The target is the U6 snRNA-associated Sm-like protein LSm5.

Target sequence: MSSTILPLELIDRCIGSRIWVIMKTGREFTGKLLGFDDYVNMVLEDVTEFETTAEGQKVTNLKQTLLNGNQICMLVPGGNGPDP

Starting nanobody, numbered sequentially along the chain: ELQLVESGGGLVQAGGSLTVSCAASGFTFSNYLMGWSRQAPGKERELVAGIFSDGGAYYADTVKGRFTISRDNAKNTLYLQMNSLKPEDTAMYYCARLVFNVRSGSWSPMYWGQGTQVTVSG

Co-folded model of the target and the binder:
């Protein structure tokens, strides 16, 4: 087993910075990471949610949201959302 | 199309220095955590250094103090300055956009280039 750098330590460095979160459902969020727990449940501030629908991409802005860690697929530090 | 192209590798003597670079295209480079990984013959790929969009840098213990990662967001270019090189640093060096995969619990390349070879002779 290789150590892949302590994963929570590197995520911890993202606190206070913007992060792009990709959910298992395909929903995506960007926002400022305020904190997270050992299960990667996390709270974002100044959030933009991207949802792909049959009629295109829906963009919703939220002041704050809680993301359940078991629904998160990937974290992209510094990302501002889906690539163009 | 997203592309990462590494360059600057070569043969260098132990104790020497070398800078490798990576040209990025096809995405908004300035937004992302970027990094360097390396793979020596017969070894697993190792994450060497990462740099956040704001310039905050992270290093593996094996290279801390010797390597410096930097980026030029205006030129979409990532750099790795390697000083005090050792034969153990011999590897193919890959530029990467880094993501955290929650299921595997690991940081990994989402995209990577073809690599540039660095060979350090003793």
């Amino acid at each position: 087993m290789s150590s892949t750098i302590l994963p929570l330590e590197l995520i911890d460095r993202c606190i206070g910075s913007r992060i792009w979160v990709i959910m298992k459902t395909g929903r995506e969020f960007t926002g400022k990471l305020l904190g997270f727990d050992d299960y990667v449940n996390m709270v974002l501030e100044d959030v933009t949610e991207f949802e792909t629908t049959a009629e295109g991409q829906k963009v919703t802005n939220l002041k704050q949201t809680l993301l359940n860690g078991n629904q998160i697929c990937m974290l992209v530090p510094g990302g501002n959302g889906p690539d163009p | 199309e997203l592309q990462l192209v590494e360059s600057g590798g070569g043969l260098v003597q132990a104790g020497g220095s070398l800078t490798v670079s990576c040209a990025a295209s096809g995405f908004t480079f300035s937004n992302y955590l970027m990094g360097w990984s390396r793979q020596a013959p017969g070894k697993e790929r190792e994450l060497v250094a990462g740099i956040f969009s704001d310039g905050g840098a992270y290093y593996a213990d094996t290279v801390k103090g010797r390597f410096t990662i930097s980026r030029d967001n205006a030129k979409n270019t990532l750099y790795l300055q390697m000083n005090s090189l050792k034969p153990e640093d011999t590897a193919m060096y890959y530029c990467a956009r880094l993501v955290f995969n929650v299921r595997s619990g690991s940081w990994s390349p989402m995209y990577w280039g073809q690599g540039t070879q660095v060979t350090v002779s003793g």

The structures and changes in binding described here are computed predictions, not measurements.

The first design puts Y32→Q into CDR1 of the starting nanobody, our initial template. That template has no reliable placement on the target, so we cannot say what the tyrosine touches. Versus the template, Y32→Q is predicted to bind worse. The mutant cannot be placed reliably either, so no contact explains the loss, and Y32 stays.

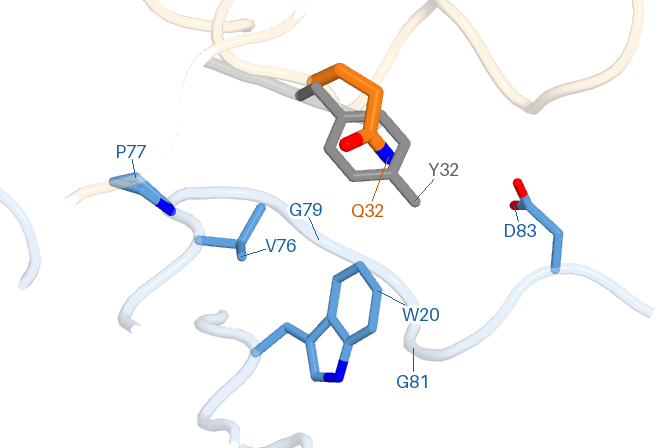
Y32→Q near target W20, V76 and G79, with the old side chain gray, the new one orange and target residues blue. Dashes in these pictures mark polar contacts in a single prediction; the description keeps to bonds found in a majority of the models.

F52→Y adds a hydroxyl to a CDR2 ring whose partners are likewise unknown. With this mutation, the modelled association seems to deteriorate. The binding mode remains uncertain, and the template keeps its phenylalanine.

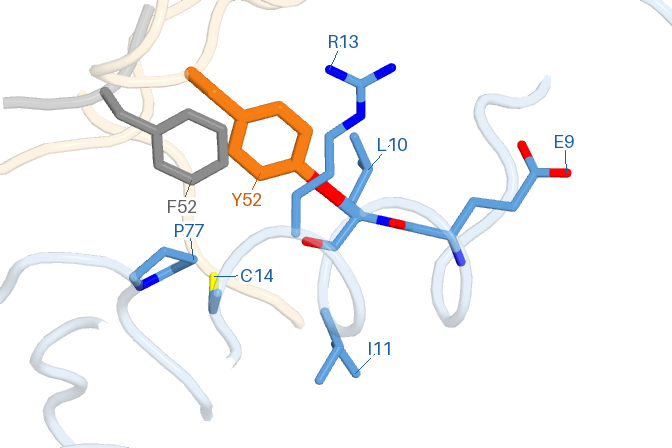
F52→Y with target L10, R13, C14 and P77.

In CDR3, V102→W exchanges a small branched side chain, again without assignable contacts, for an indole. The predicted consequence for complex formation is a loss. Excess bulk is a possible cause, though there is no trustworthy geometry to check that against. V102 is retained.

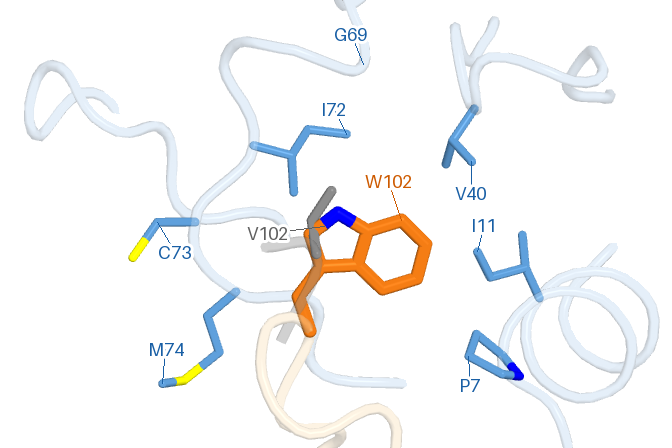
V102→W with target V40, I72 and C73.

Next door, R103→L replaces a positive charge of unknown role with a hydrophobic side chain. Versus the template, it is predicted to bind about equally well. The complex is still poorly defined, so this says little about the arginine, which stays.

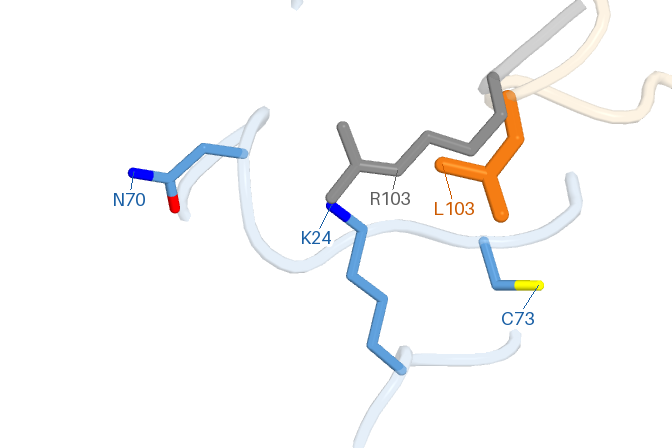
R103→L with target K24, N70 and C73.

F100→E makes the opposite kind of exchange in CDR3, turning an aromatic residue with no established partners into an acid. Here the computed association seems to weaken. Burying a carboxylate would be costly, but the structure is too uncertain to tell whether that happens. The mutation is dropped.

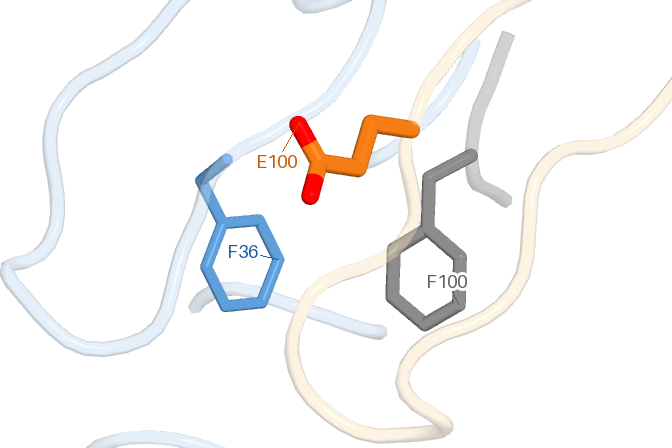
F100→E near target F36, with the old binder laid onto the new pose.

Y58→M swaps a CDR2 ring, whose contacts are also undetermined, for a flexible thioether. The result is a loss in predicted binding. The nanobody still has no dependable orientation from which to read a cause, and Y58 remains.

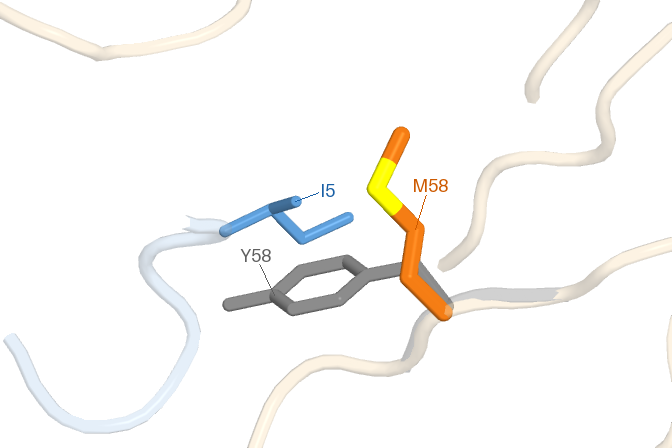
Y58→M near target I5, with the old binder superposed on the new pose.

V99→G removes a CDR3 side chain altogether, one whose surroundings we cannot assign. Versus the template, this design is predicted to bind far better. The nanobody now takes up a well-defined position, with G99 just grazing target M74 and L75, and its neighbour F100 making a main-chain hydrogen bond with L75. Glycine offers almost no surface, so the benefit is probably indirect: the valine may have obstructed the approach, or prevented a backbone conformation that lets CDR3 lie along the target strand. This design becomes the template.

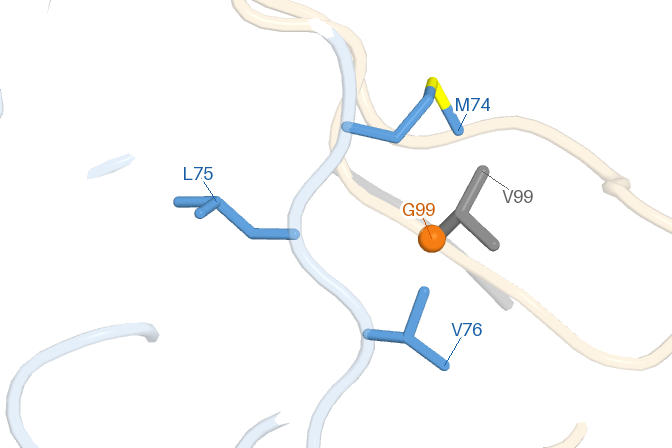
V99→G with target M74, L75 and V76.

In the new template, F100 also rests its ring against target L8 and I11 on the helix and L75 on the strand. With F100→W, the modelled association seems to deteriorate. Tryptophan keeps L8, L75 and the main-chain bond but loses I11, suggesting that the larger ring sits less well between helix and strand. F100 stays.

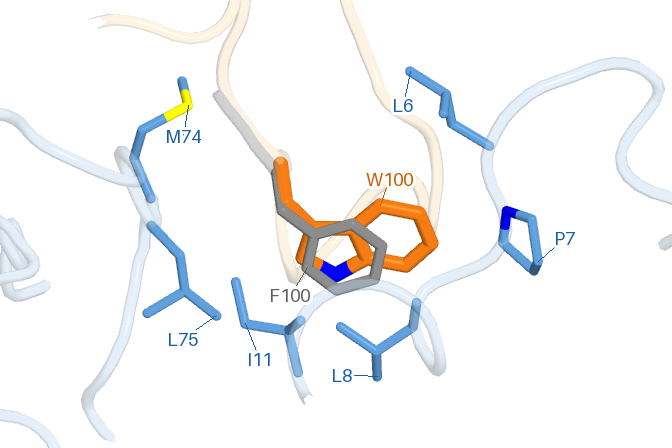
F100→W with target L8, I11 and L75.

G105→D adds an acid at a CDR3 position that has no persistent contact with the target. The predicted effect on complex formation is essentially none. The aspartate only brushes target P7, while binder Y58 and W107 trade target L6 for I5 and L10 respectively, and F100 picks up P7. These shifts may simply balance, and the mutation is not carried forward.

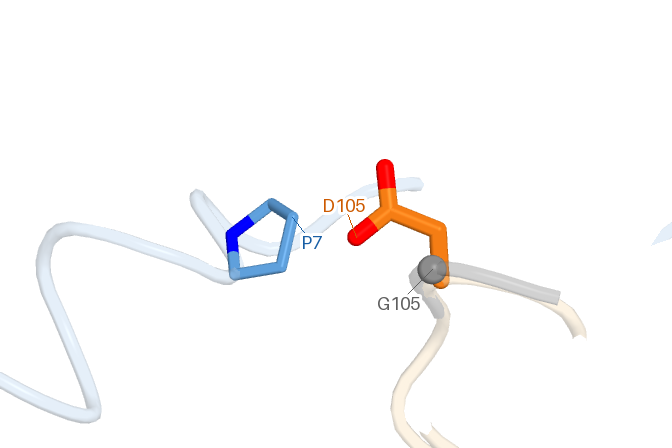
G105→D beside target P7.

F52→Y is now made in the G99 background, where the CDR2 phenylalanine lies against target L10, R13 and P77. Versus the template, it is predicted to bind far worse, and the nanobody can no longer be placed with confidence. My inference is that the tip of the ring has no room for a hydroxyl, or no partner to satisfy one. The template is unchanged.

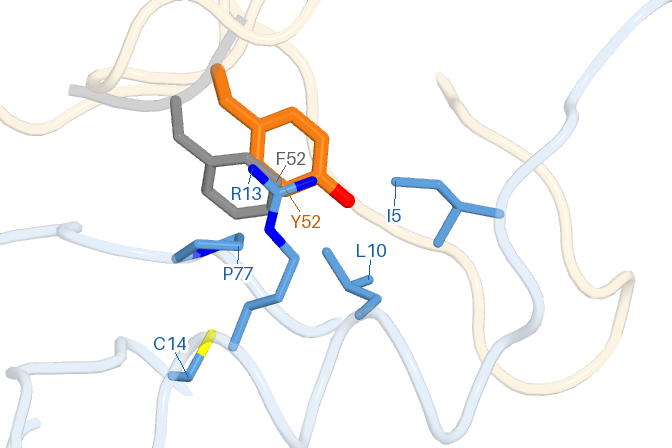
F52→Y with target I5, L10, R13 and P77.

F100→L puts an aliphatic side chain in place of the ring that touches target L8, I11 and L75. With it, the computed association seems to deteriorate sharply. Leucine holds I11, L75 and the main-chain bond, but exchanges L8 for P7. Elsewhere, despite some new packing, binder Y58 loses its hydrogen bond to target R13 and its contact with L6, and W107 loses its bond to the L6 backbone. Hydrophobicity alone appears insufficient, and the ring may help seat the neighbouring residues. F100 is kept.

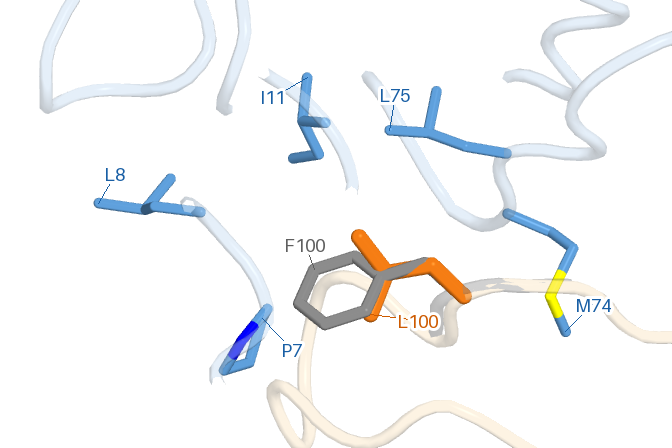
F100→L with target P7, L8, I11 and L75.

F100→Y adds a hydroxyl to that same ring against target L8, I11 and L75. For predicted binding, it makes no real difference. Tyrosine reproduces those contacts and the main-chain bond, so the site seems to prefer a six-membered aromatic ring and, unlike position 52, to accommodate the hydroxyl. The template continues with phenylalanine.

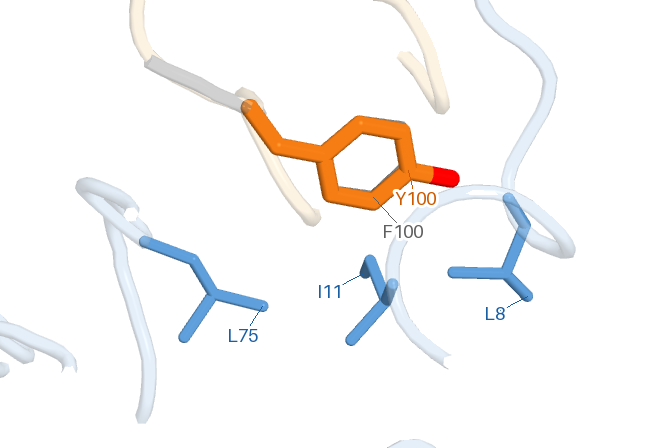
F100→Y with target L8, I11 and L75.

L98→V shortens a CDR3 residue that makes only glancing contact with target L6, V76 and P77. Versus the template, it is expected to bind about as well. Valine still skims V76 and P77 but no longer reaches L6, a contact that was presumably worth little. L98 stays.

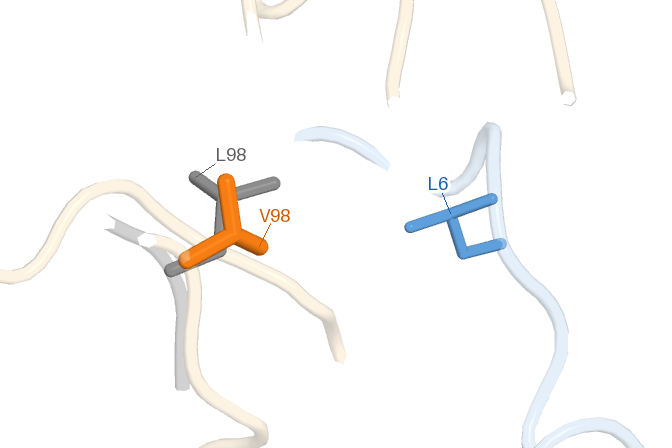
L98→V near target L6.

Y58→W enlarges the CDR2 residue that leans on target L6, L10 and R13 and hydrogen-bonds to R13. With this mutation, the modelled association seems to weaken. The indole gives up those interactions for contact with I5. Binder F100 shifts from target L8 to P7, F52 loses P77, and W107 gains L10 but loses its bond to the L6 backbone. Since methionine also fared worse, albeit in the starting background, tyrosine's combination of ring and hydroxyl probably suits this spot, and it is retained.

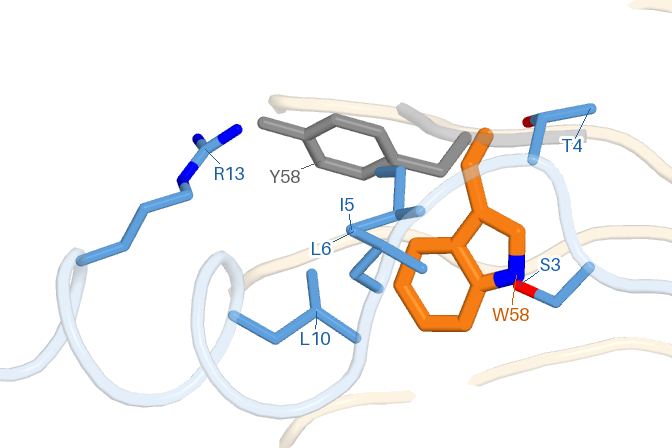
Y58→W with target I5, L6, L10 and R13.

G105→R places a long, basic side chain where the CDR3 glycine has no lasting target contact. The predicted consequence is a gain in binding. The arginine hydrogen-bonds to the backbone of target D38, and a close approach of like charges between binder R103 and target K24 disappears. Either could contribute. Arginine has the reach and the hydrogen-bond donors that aspartate lacks, which may explain their different effects. R105 joins G99 in the template.

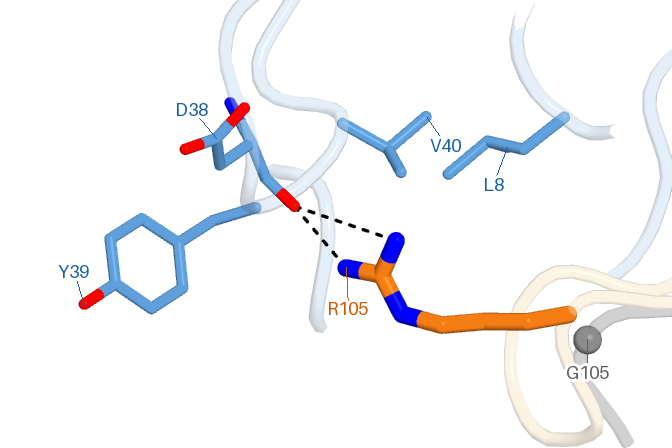
G105→R with target D38, Y39 and V40.

N31→T alters a CDR1 residue in loose contact with target P77, G78, G79 and N80. Versus the template, it is predicted to bind better. Threonine sits against G78 and hydrogen-bonds to its backbone and to N80, while binder Y32 gains a bond to the N80 backbone. A compact, branched side chain with a hydroxyl plausibly suits this glycine-rich loop, where much of the available surface is main chain. T31 is carried forward.

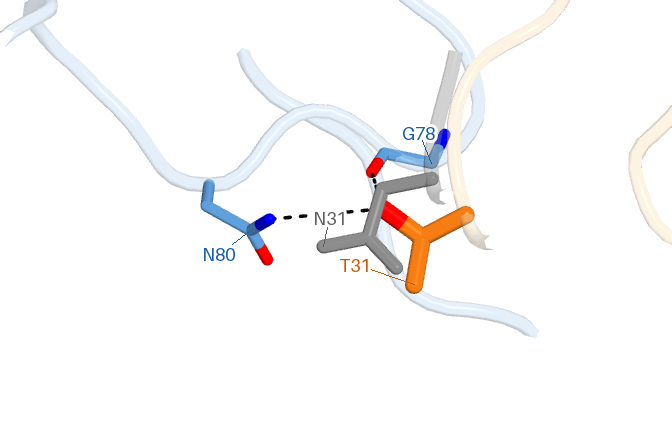
N31→T with target G78 and N80.

F52→L removes the aromatic ring that meets target L10, R13 and P77. With leucine, the computed association seems to hold. Only the L10 contact survives at this position. Binder L33 loses its packing and main-chain bond with target P77 but gains L6, and Y58 trades packing against R13 for P7. The neighbours appear to compensate by rearranging, and the template keeps F52.

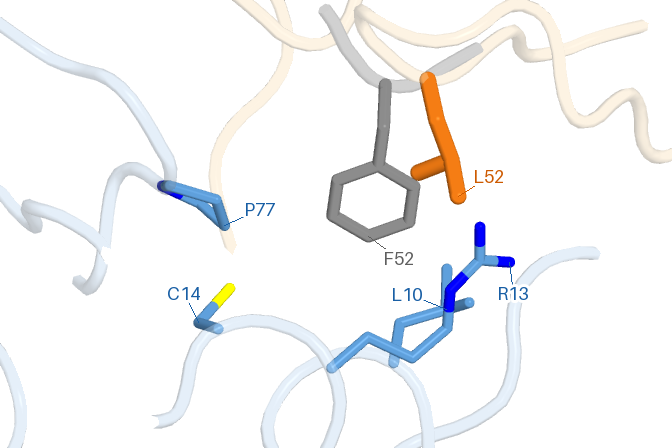
F52→L with target L10, R13, C14 and P77.

F52→Q sets a polar amide where the ring touches target L10, R13 and P77. The outcome for predicted complex formation is little or no change. Glutamine lies against L10 and hydrogen-bonds to R13, binder L33 and Y58 shift as they do with leucine, and M110 gains target W20. Polarity itself therefore seems acceptable here, which points to the size and rigid geometry of tyrosine as its problem. The template is unchanged.

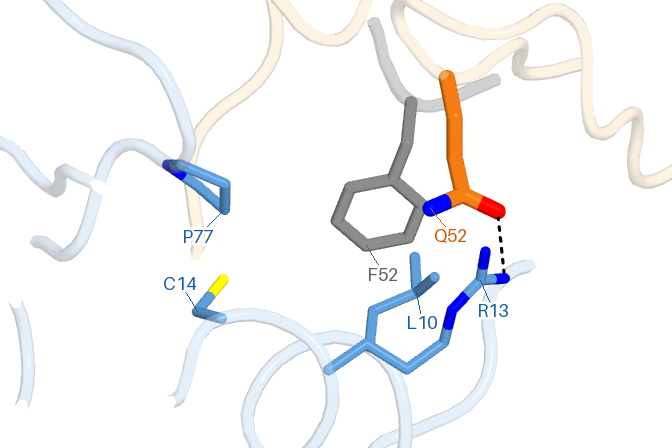
F52→Q with target L10, R13, C14 and P77.

The best design in the series carries N31→T, V99→G and G105→R. It has a confidently modelled interface and is predicted to bind far better than the starting nanobody.

Its sequence: ELQLVESGGGLVQAGGSLTVSCAASGFTFSTYLMGWSRQAPGKERELVAGIFSDGGAYYADTVKGRFTISRDNAKNTLYLQMNSLKPEDTAMYYCARLGFNVRSRSWSPMYWGQGTQVTVSG

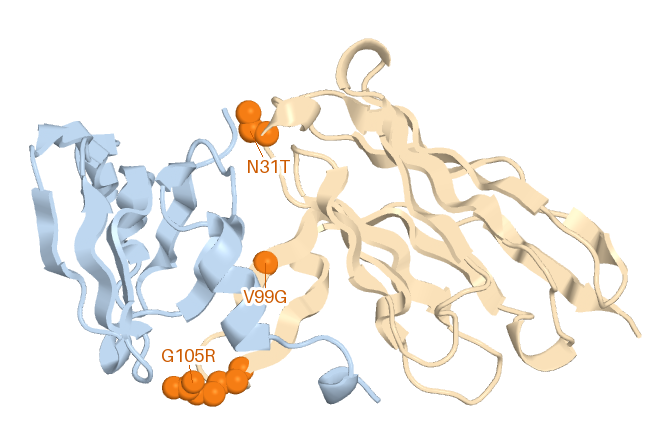
The whole final complex, with the target pale blue, the binder pale orange and the side chains that differ from the start as orange spheres.

The predictions favor, above all, a CDR3 that can lie along the target strand from C73 to L75. That means glycine rather than valine at 99, with F100 and V102 making main-chain bonds to target L75 and C73. Position 100 does best with phenylalanine or tyrosine between helix and strand, and 102 does better with valine than tryptophan. Arginine at 105 extends the interface to the backbone of target D38. Binder W107 covers target P7, L10, I11 and P77, M110 covers M74 and V76, and R97 forms a salt bridge with D83, although no mutation tests these residues.

On either side, the models favor packing combined with well-placed hydrogen bonds. In CDR1, T31 and Y32 engage the target loop from G78 to N80. In CDR2, Y58 and the acidic D54 engage target R13, while position 52 accepts phenylalanine, leucine or glutamine against target L10. The changes to avoid most are tyrosine at 52 and leucine at 100, followed by tryptophan at 58 or 100. Glutamine at 32, methionine at 58, glutamate at 100 and tryptophan at 102 also lower predicted binding, though only the poorly defined starting complex speaks to those.